Student: The target is a bacterial phosphocarrier protein of the HPr family.

Target sequence: MLKQSIEIINKLGLHARASNKFTQTASQFKSEVWVTKNGSRVNGKSIMGLMMLAAAKGTVIELETDGADEAEAMRALTDLINGYFGEGE

Starting binder: SKAKEAKVLKKGAETHAAVMGQKTEKAARKLVSKFIEFVDEQIDGDKGAKIAAALVKTMIKSWLASQ

Computed backbone of the complex, before any changes:
């Protein structure tokens, strides 16, 4: 199990488009993926959960990956976040 | 354009109705994800993202309340 704090840096935060990209990326891996904001822990493969978190730009979330491909999952998700979810900002 | 926004709003209403017919979160989230991709194809940038967020939030809240 890997655990890492990471800041949301894209302009609109974990809005619908970004959350959709997050769940699509997370779903490529067999590992469990969990996202925590302010003590609220949601399934990172569920757009329902992520949209309810409503993590804005500047929010620090805790990302957890747990499974055989947990290192690859963590790298893919952190690269996605640090790349502004492909939004250019 | 107003034509693309109207198309998105119509698709949003149709998607909302379809989501409410789903008995599992897994089935509901597939419809939500597909709608978000549709909006992304129709309206670029921040405007599309804001429209999708507003409509999807409503779909999610309604579905959860019906559970």
């Amino acid at each position: 199990m890997l655990k890492q704090s990471i800041e949301i840096i894209n302009k609109l935060g974990l809005h619908a488009r970004a959350s959709n990209k997050f769940t699509q990326t997370a779903s490529q891996f067999k590992s469990e993926v969990w996202v925590t904001k302010n003590g609220s822990r949601v399934n990172g493969k569920s757009i329902m959960g992520l949209m309810m978190l409503a993590a804005a730009k500047g929010t620090v979330i805790e990302l957890e990956t747990d499974g055989a491909d947990e290192a690859e999952a963590m790298r893919a998700l952190t690269d996605l976040i640090n790349g502004y979810f492909g939004e250019g900002e | 354009s107003k034509a693309k926004e109207a198309k998105v709003l119509k698709k949003g209403a149709e998607t909302h109705a379809a989501v409410m017919g789903q008995k599992t979160e897994k089935a509901a989230r597939k419809l939500v994800s597909k709608f978000i991709e549709f909006v992304d194809e129709q309206i670029d940038g921040d405007k599309g993202a804001k429209i999708a967020a507003a409509l999807v939030k409503t779909m999610i809240k309604s579905w959860l309340a019906s559970q």

Tutor: All structures and binding outcomes here are computed predictions, not measurements.

Student: In the first round, should I expect V32->L to leave binding intact, or change it?

Tutor: Expect it to change for the worse. V32, on the binder's second helix, rests against the target's I47. With leucine, the binder cannot be placed reliably on the target, so contacts don't explain the decline. The start remains our reference, the best design so far.

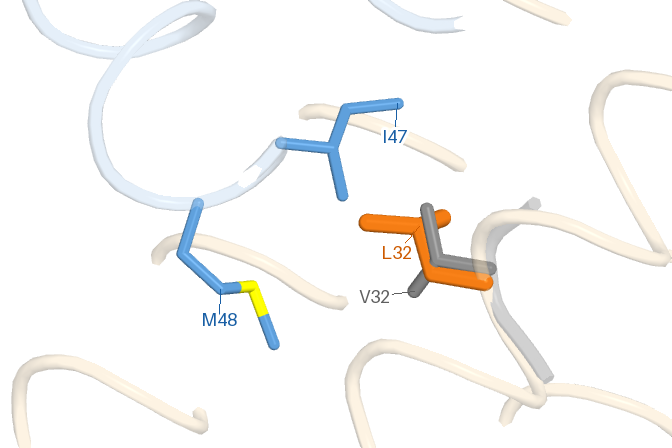
V32->L overlaid on the earlier pose near target I47 and M48, with the old side chain gray, the new one orange and target residues blue. Throughout, dashed lines are the polar contacts of just the one model drawn; a bond that most other predictions lack is treated as absent in the text.

Student: Should I expect I36->Q with D46->W to boost binding?

Tutor: No, expect a decline. The binder's I36 sits against target A16, N20 and I47, while its D46 forms a salt bridge with target K11. The variant has no dependable placement. Making a packing residue polar could hurt, as could removing a charge pair, but this round cannot separate them.

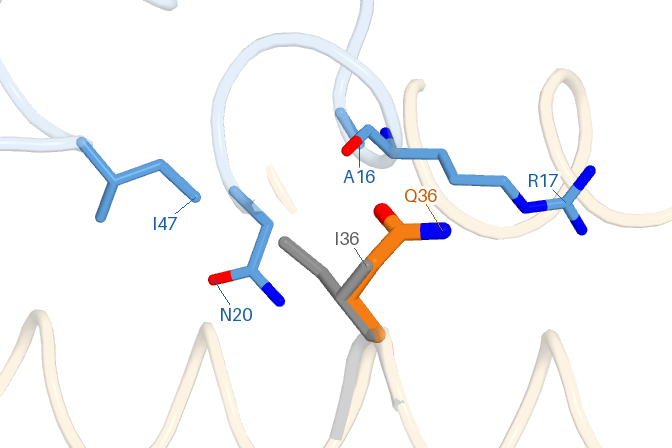
I36->Q overlaid on the earlier pose, with target A16, R17, N20 and I47.

Student: Is the D40->L variant predicted to improve on the reference?

Tutor: No, a step backward. The binder's D40 makes a salt bridge with target R17. Leucine cannot pair with that positive charge, which is a likely cause, although the variant's own contacts are uncertain.

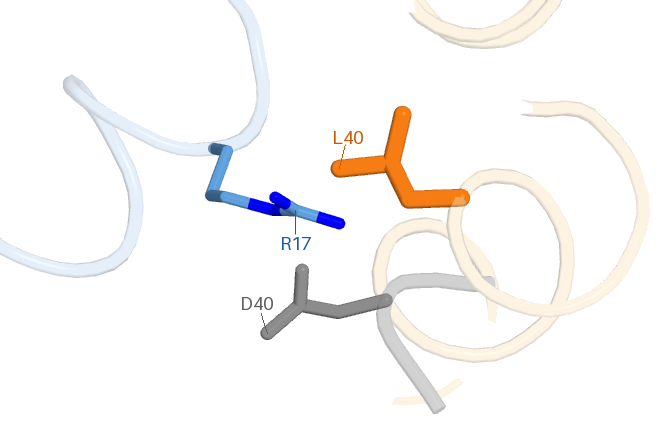
D40->L with target R17.

Student: Does E37->I weaken or strengthen binding?

Tutor: It weakens predicted binding. The binder's E37 hydrogen-bonds to target Q24, which an isoleucine side chain cannot do. No trustworthy arrangement emerges, so a preference for a polar residue here is an inference.

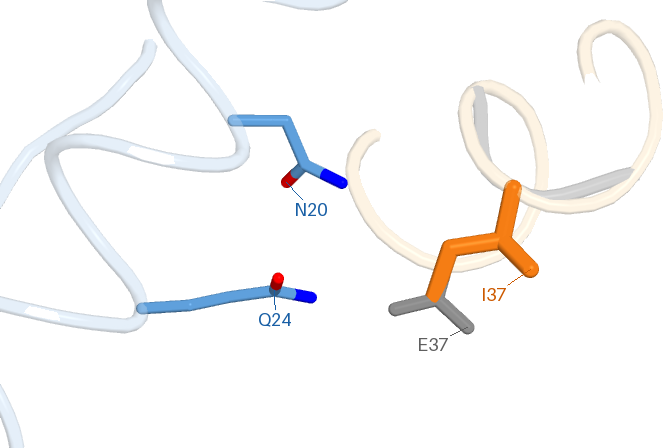
E37->I superimposed on the earlier pose, with target N20 and Q24.

Student: Would the I60->Q variant bind better or worse than the reference?

Tutor: Worse, by prediction. I60, on the binder's third helix, lies against the target's M48, M51 and M52. Where the variant sits is unclear, but a polar amide probably suits these greasy methionines poorly.

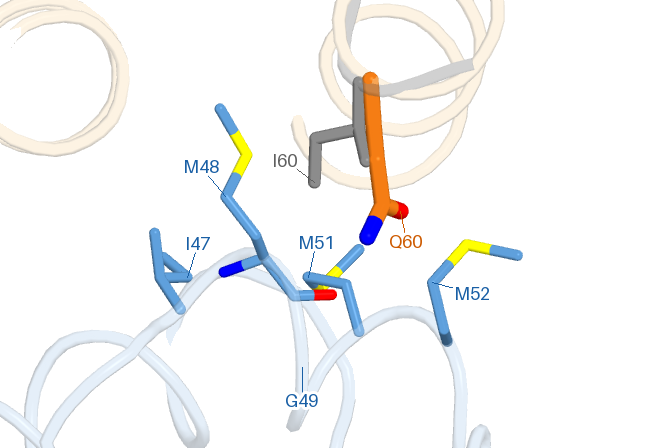
I60->Q superimposed on the earlier pose, with target I47, M48, G49, M51 and M52.

Student: Should I expect S33->Y with K61->N to leave binding intact, or change it?

Tutor: Expect a change for the worse. The binder's S33 hydrogen-bonds to target N20, while its K61 has no consistent partner on the target. Tyrosine may be too bulky for serine's place, but with two changes and an uncertain placement, neither can take the blame alone.

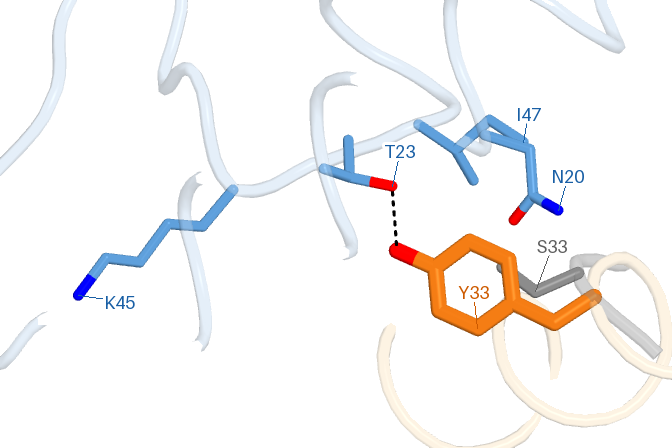
S33->Y with target N20, T23, K45 and I47.

Student: Should I expect A53->T to boost binding?

Tutor: Yes, a large boost is predicted. The binder's A53, on the third helix, only grazes target A16 and M51. Threonine hydrogen-bonds to the backbone of A16 and packs against M51, and binder A49 gains contact with target H15. With both a hydroxyl and a methyl group, threonine seems suited to a spot where polar backbone lies beside a nonpolar side chain. This variant becomes the reference.

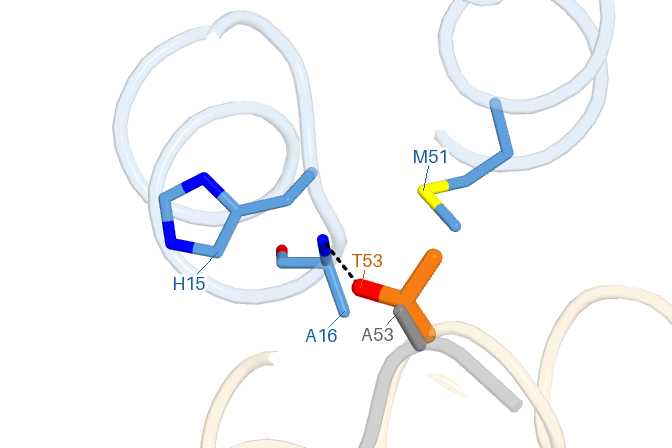
A53->T with target H15, A16 and M51.

Student: Is R29->D with D46->E predicted to improve on that reference?

Tutor: Yes, an improvement, and both are carried forward. The binder's R29 simply leans on target S46. Aspartate hydrogen-bonds to that serine and to the backbone of target I47 and M48. Those residues begin a helix, where free backbone NH groups generally welcome a negative charge.

The binder's E46 keeps the salt bridge to target K11 and the contact with L12, and now also packs against K11, though it remains near the like-charged target E89. Elsewhere, binder A28 gains target M48, and binder A49 loses its packing with H15. The new hydrogen bonds are a plausible explanation, but neither change is tested alone.

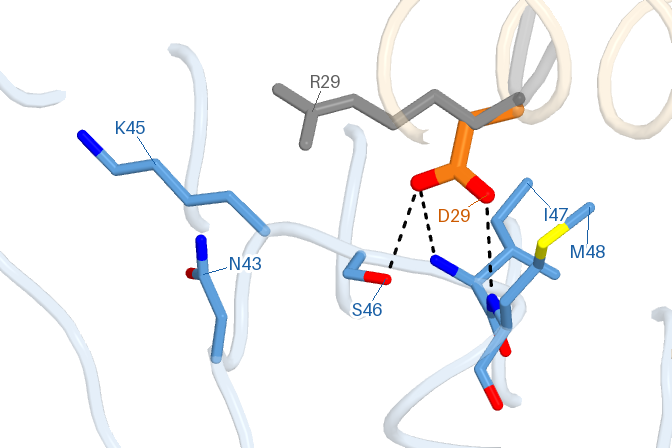
R29->D with target N43, K45, S46, I47 and M48.

Student: Does E37->D weaken or strengthen binding?

Tutor: Neither; predicted binding is steady. The shorter acid hydrogen-bonds to target N20 instead of Q24, and binder V56 picks up target A16. One polar contact apparently substitutes for another. The reference keeps E37.

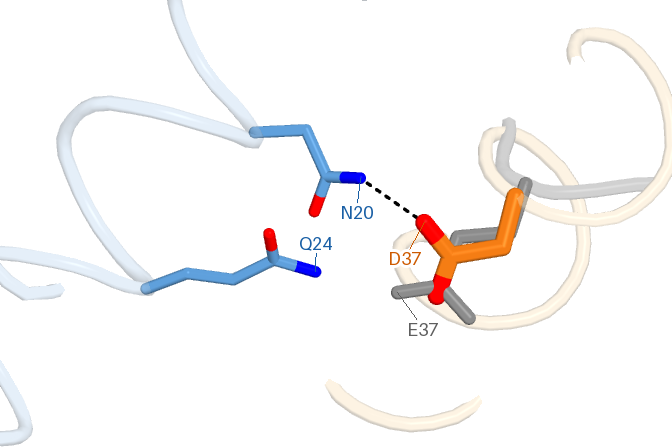
E37->D with target N20 and Q24.

Student: Would the I36->R variant bind better or worse than the reference?

Tutor: Far worse, in the prediction. Isoleucine fits against target A16, N20 and I47, whereas the arginine variant finds no convincing position. A long, charged side chain is probably hard to bury there. That agrees with the decline in the round containing I36->Q.

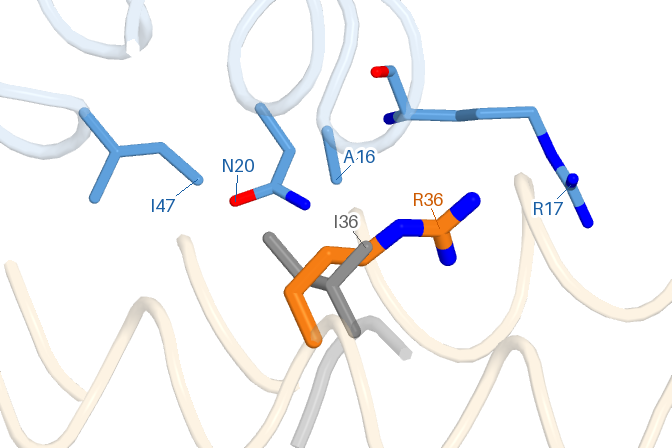
I36->R with target A16, R17, N20 and I47.

Student: Should I expect S33->T with E37->D to leave binding intact, or change it?

Tutor: Expect it to worsen. Binder position 33 trades its hydrogen bond to target N20 for packing against N20 and I47, while binder D37 bonds to N20 in place of Q24. Since E37->D alone is neutral, suspicion falls on threonine or the combination. The extra methyl may keep the hydroxyl from lining up.

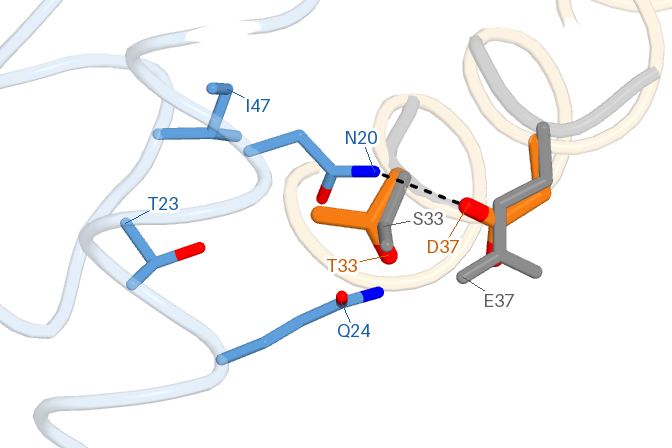
S33->T and E37->D with target N20, T23, Q24 and I47.

Student: Should I expect T53->I to boost binding?

Tutor: No, expect a steep decline. In the reference, T53 touches target H15 and M51 and bonds to the backbone of A16. Isoleucine keeps only H15. The binder also loses V32's contact with target I47, G45's backbone hydrogen bond to target R17, and E46's packing against target K11. A larger side chain without the hydroxyl appears to unsettle the wider interface.

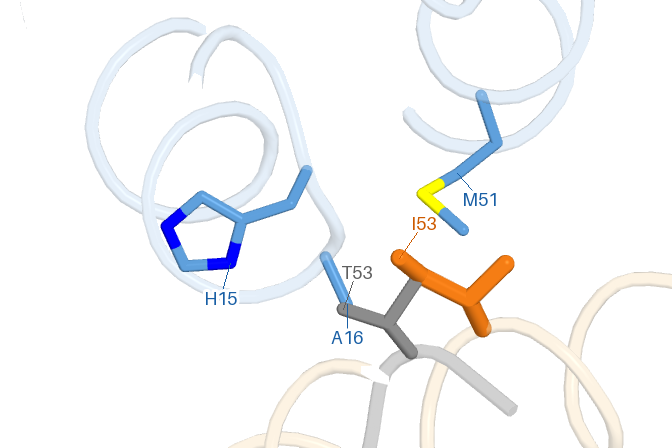
T53->I with target H15, A16 and M51.

Student: Is K26->E with E37->N predicted to improve on the reference?

Tutor: No, roughly equal, so neither is kept. Binder position 26 has no lasting target contact with either charge. The binder's N37 hydrogen-bonds to target N20 instead of Q24, and its V56 gains target A16. This suggests that position 37 needs hydrogen bonding more than negative charge.

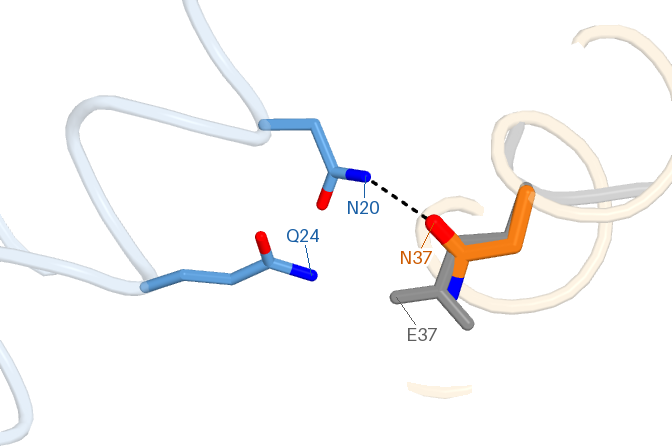
E37->N with target N20 and Q24.

Student: Does A49->F weaken or strengthen binding?

Tutor: Neither; computed binding holds steady, and the reference stays. The binder's A49 only brushes target L12, H15 and R17. Phenylalanine presses against these and E87, while binder I36 gains target R17 and binder V56 gains target A16. However, the hydrogen bonds from binder D29 to target S46 and binder G45 to target R17 disappear, as does binder A28's contact with M48. Gains and losses may cancel.

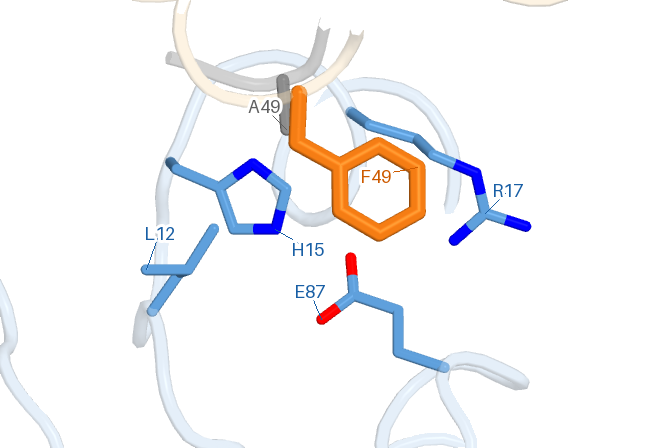
A49->F with target L12, H15, R17 and E87.

Student: Would a variant with E25->D and A49->V bind better or worse than the reference?

Tutor: Worse, as modelled. The binder's E25 hydrogen-bonds to target S46 and lies against M48. The shorter aspartate loses that bond and hardly reaches M48. Valine adds packing with target L12, H15 and R17, and binder V32 gains M48. Lost reach at position 25 may be the cost, but valine's effect is not isolated.

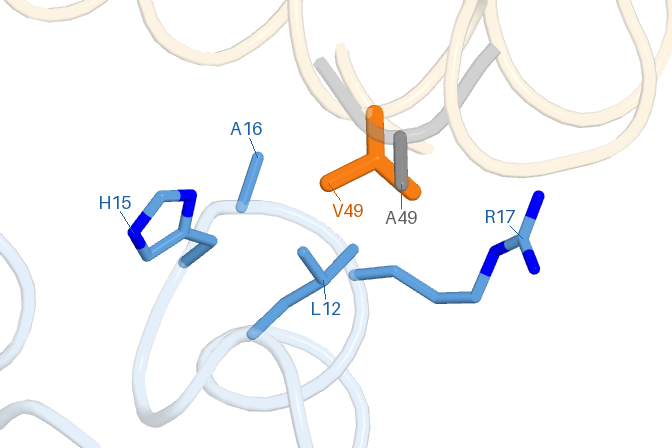
A49->V with target L12, H15, A16 and R17.

Student: On the present reference, should I expect V32->L to leave binding intact, or change it?

Tutor: Expect a change for the better, making this the new reference. The contacts don't explain it. Valine packs against target I47, while leucine only skims I47 and M48. Binder A28 also loses target M48, and binder D29 loses its hydrogen bond to target S46. The same change fares worse in the starting design, so its effect appears to depend on the changes adopted since.

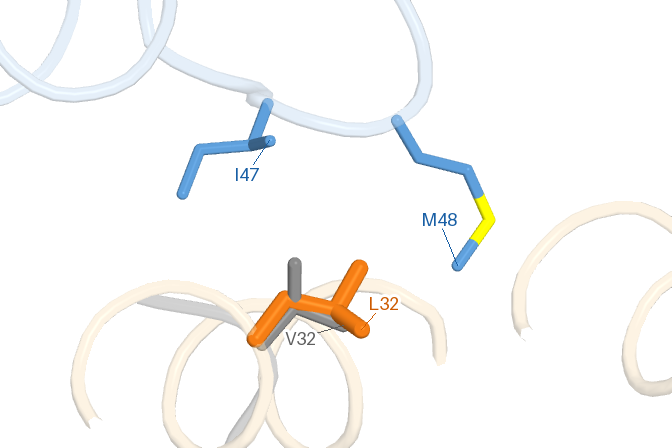
V32->L with target I47 and M48.

Student: Should I expect S33->D to boost binding?

Tutor: No, expect a decline. Serine and aspartate both hydrogen-bond to target N20, so that contact doesn't account for it. Together with the tyrosine and threonine rounds, this hints that the site prefers a very small, neutral side chain.

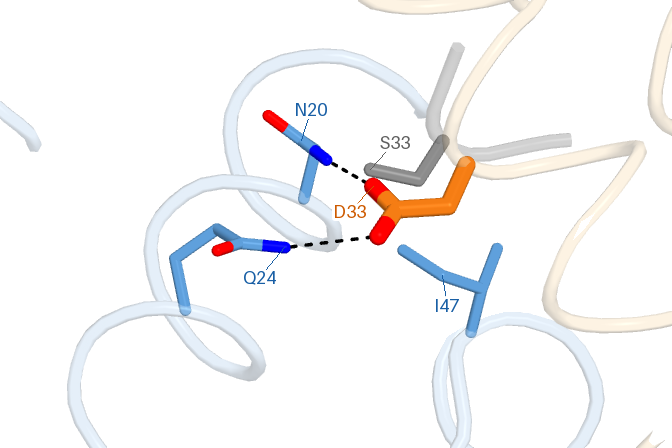
S33->D with target N20, Q24 and I47.

Student: Is the E25->M variant predicted to improve on the reference?

Tutor: No, about equal, so E25 stays. Methionine keeps the contact with target M48 and gives up the hydrogen bond to target S46, which binder D29 now makes again. Considering the round with E25->D, reaching M48 may matter more here than charge.

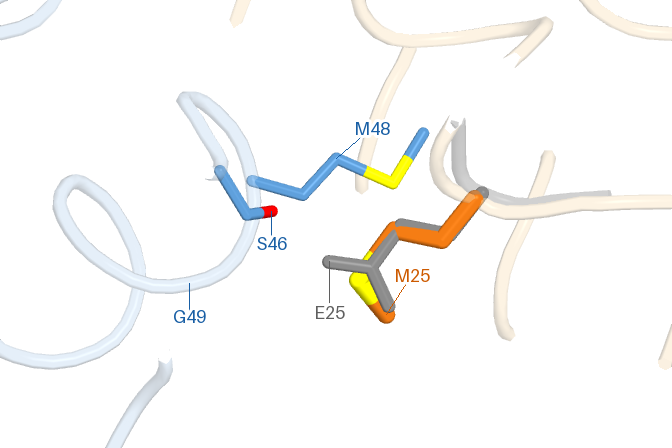
E25->M with target S46, M48 and G49.

Student: Which design is best overall?

Tutor: The one carrying R29->D, V32->L, D46->E and A53->T. It is predicted to bind far better than the start, and its interface is modelled with confidence.

Final binder: SKAKEAKVLKKGAETHAAVMGQKTEKAADKLLSKFIEFVDEQIDGEKGAKIATALVKTMIKSWLASQ

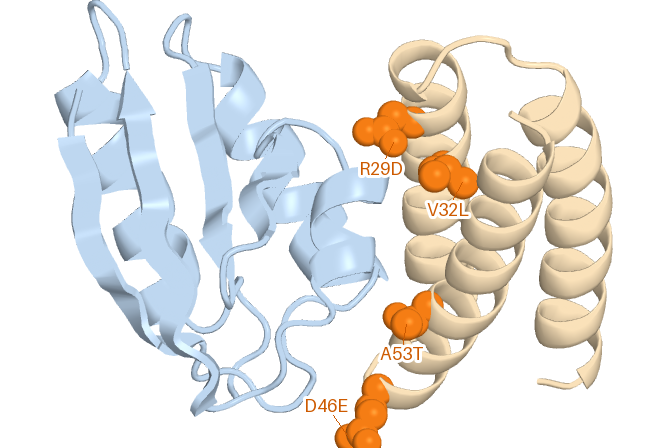
The whole final complex, with the target pale blue, the binder pale orange and side chains that differ from the start as orange spheres.

Student: What does this target want from a binder?

Tutor: The predictions favor two helices presenting a nonpolar center with well-placed polar groups around it. The clearest preference is threonine at binder position 53, bonding to the backbone of target A16. Alanine and isoleucine both fare far worse. The center is the binder's I36 against target A16 and I47, and its I60 against target M48 and M51. Binder V56, W63 and L64 also cover the methionine patch, though no round tests them.

Around that center, the predictions favor binder D40 paired with target R17, a small serine at 33 facing target N20, and a hydrogen-bonding residue at 37, where E, D and N all serve. Binder D29, at the start of the target's I47 helix, and binder E46, beside target K11, are favored as a pair. Position 25 seems to need enough length to reach target M48. Leucine at 32 helps once the other adopted changes are present, but hurts in the starting design.

The predictions argue against polar or charged residues at binder positions 36 and 60, nonpolar ones at 37 and 40, and larger ones at 33. Extra bulk at 49 adds contact without a predicted gain, so more contact alone is no reason to keep a change.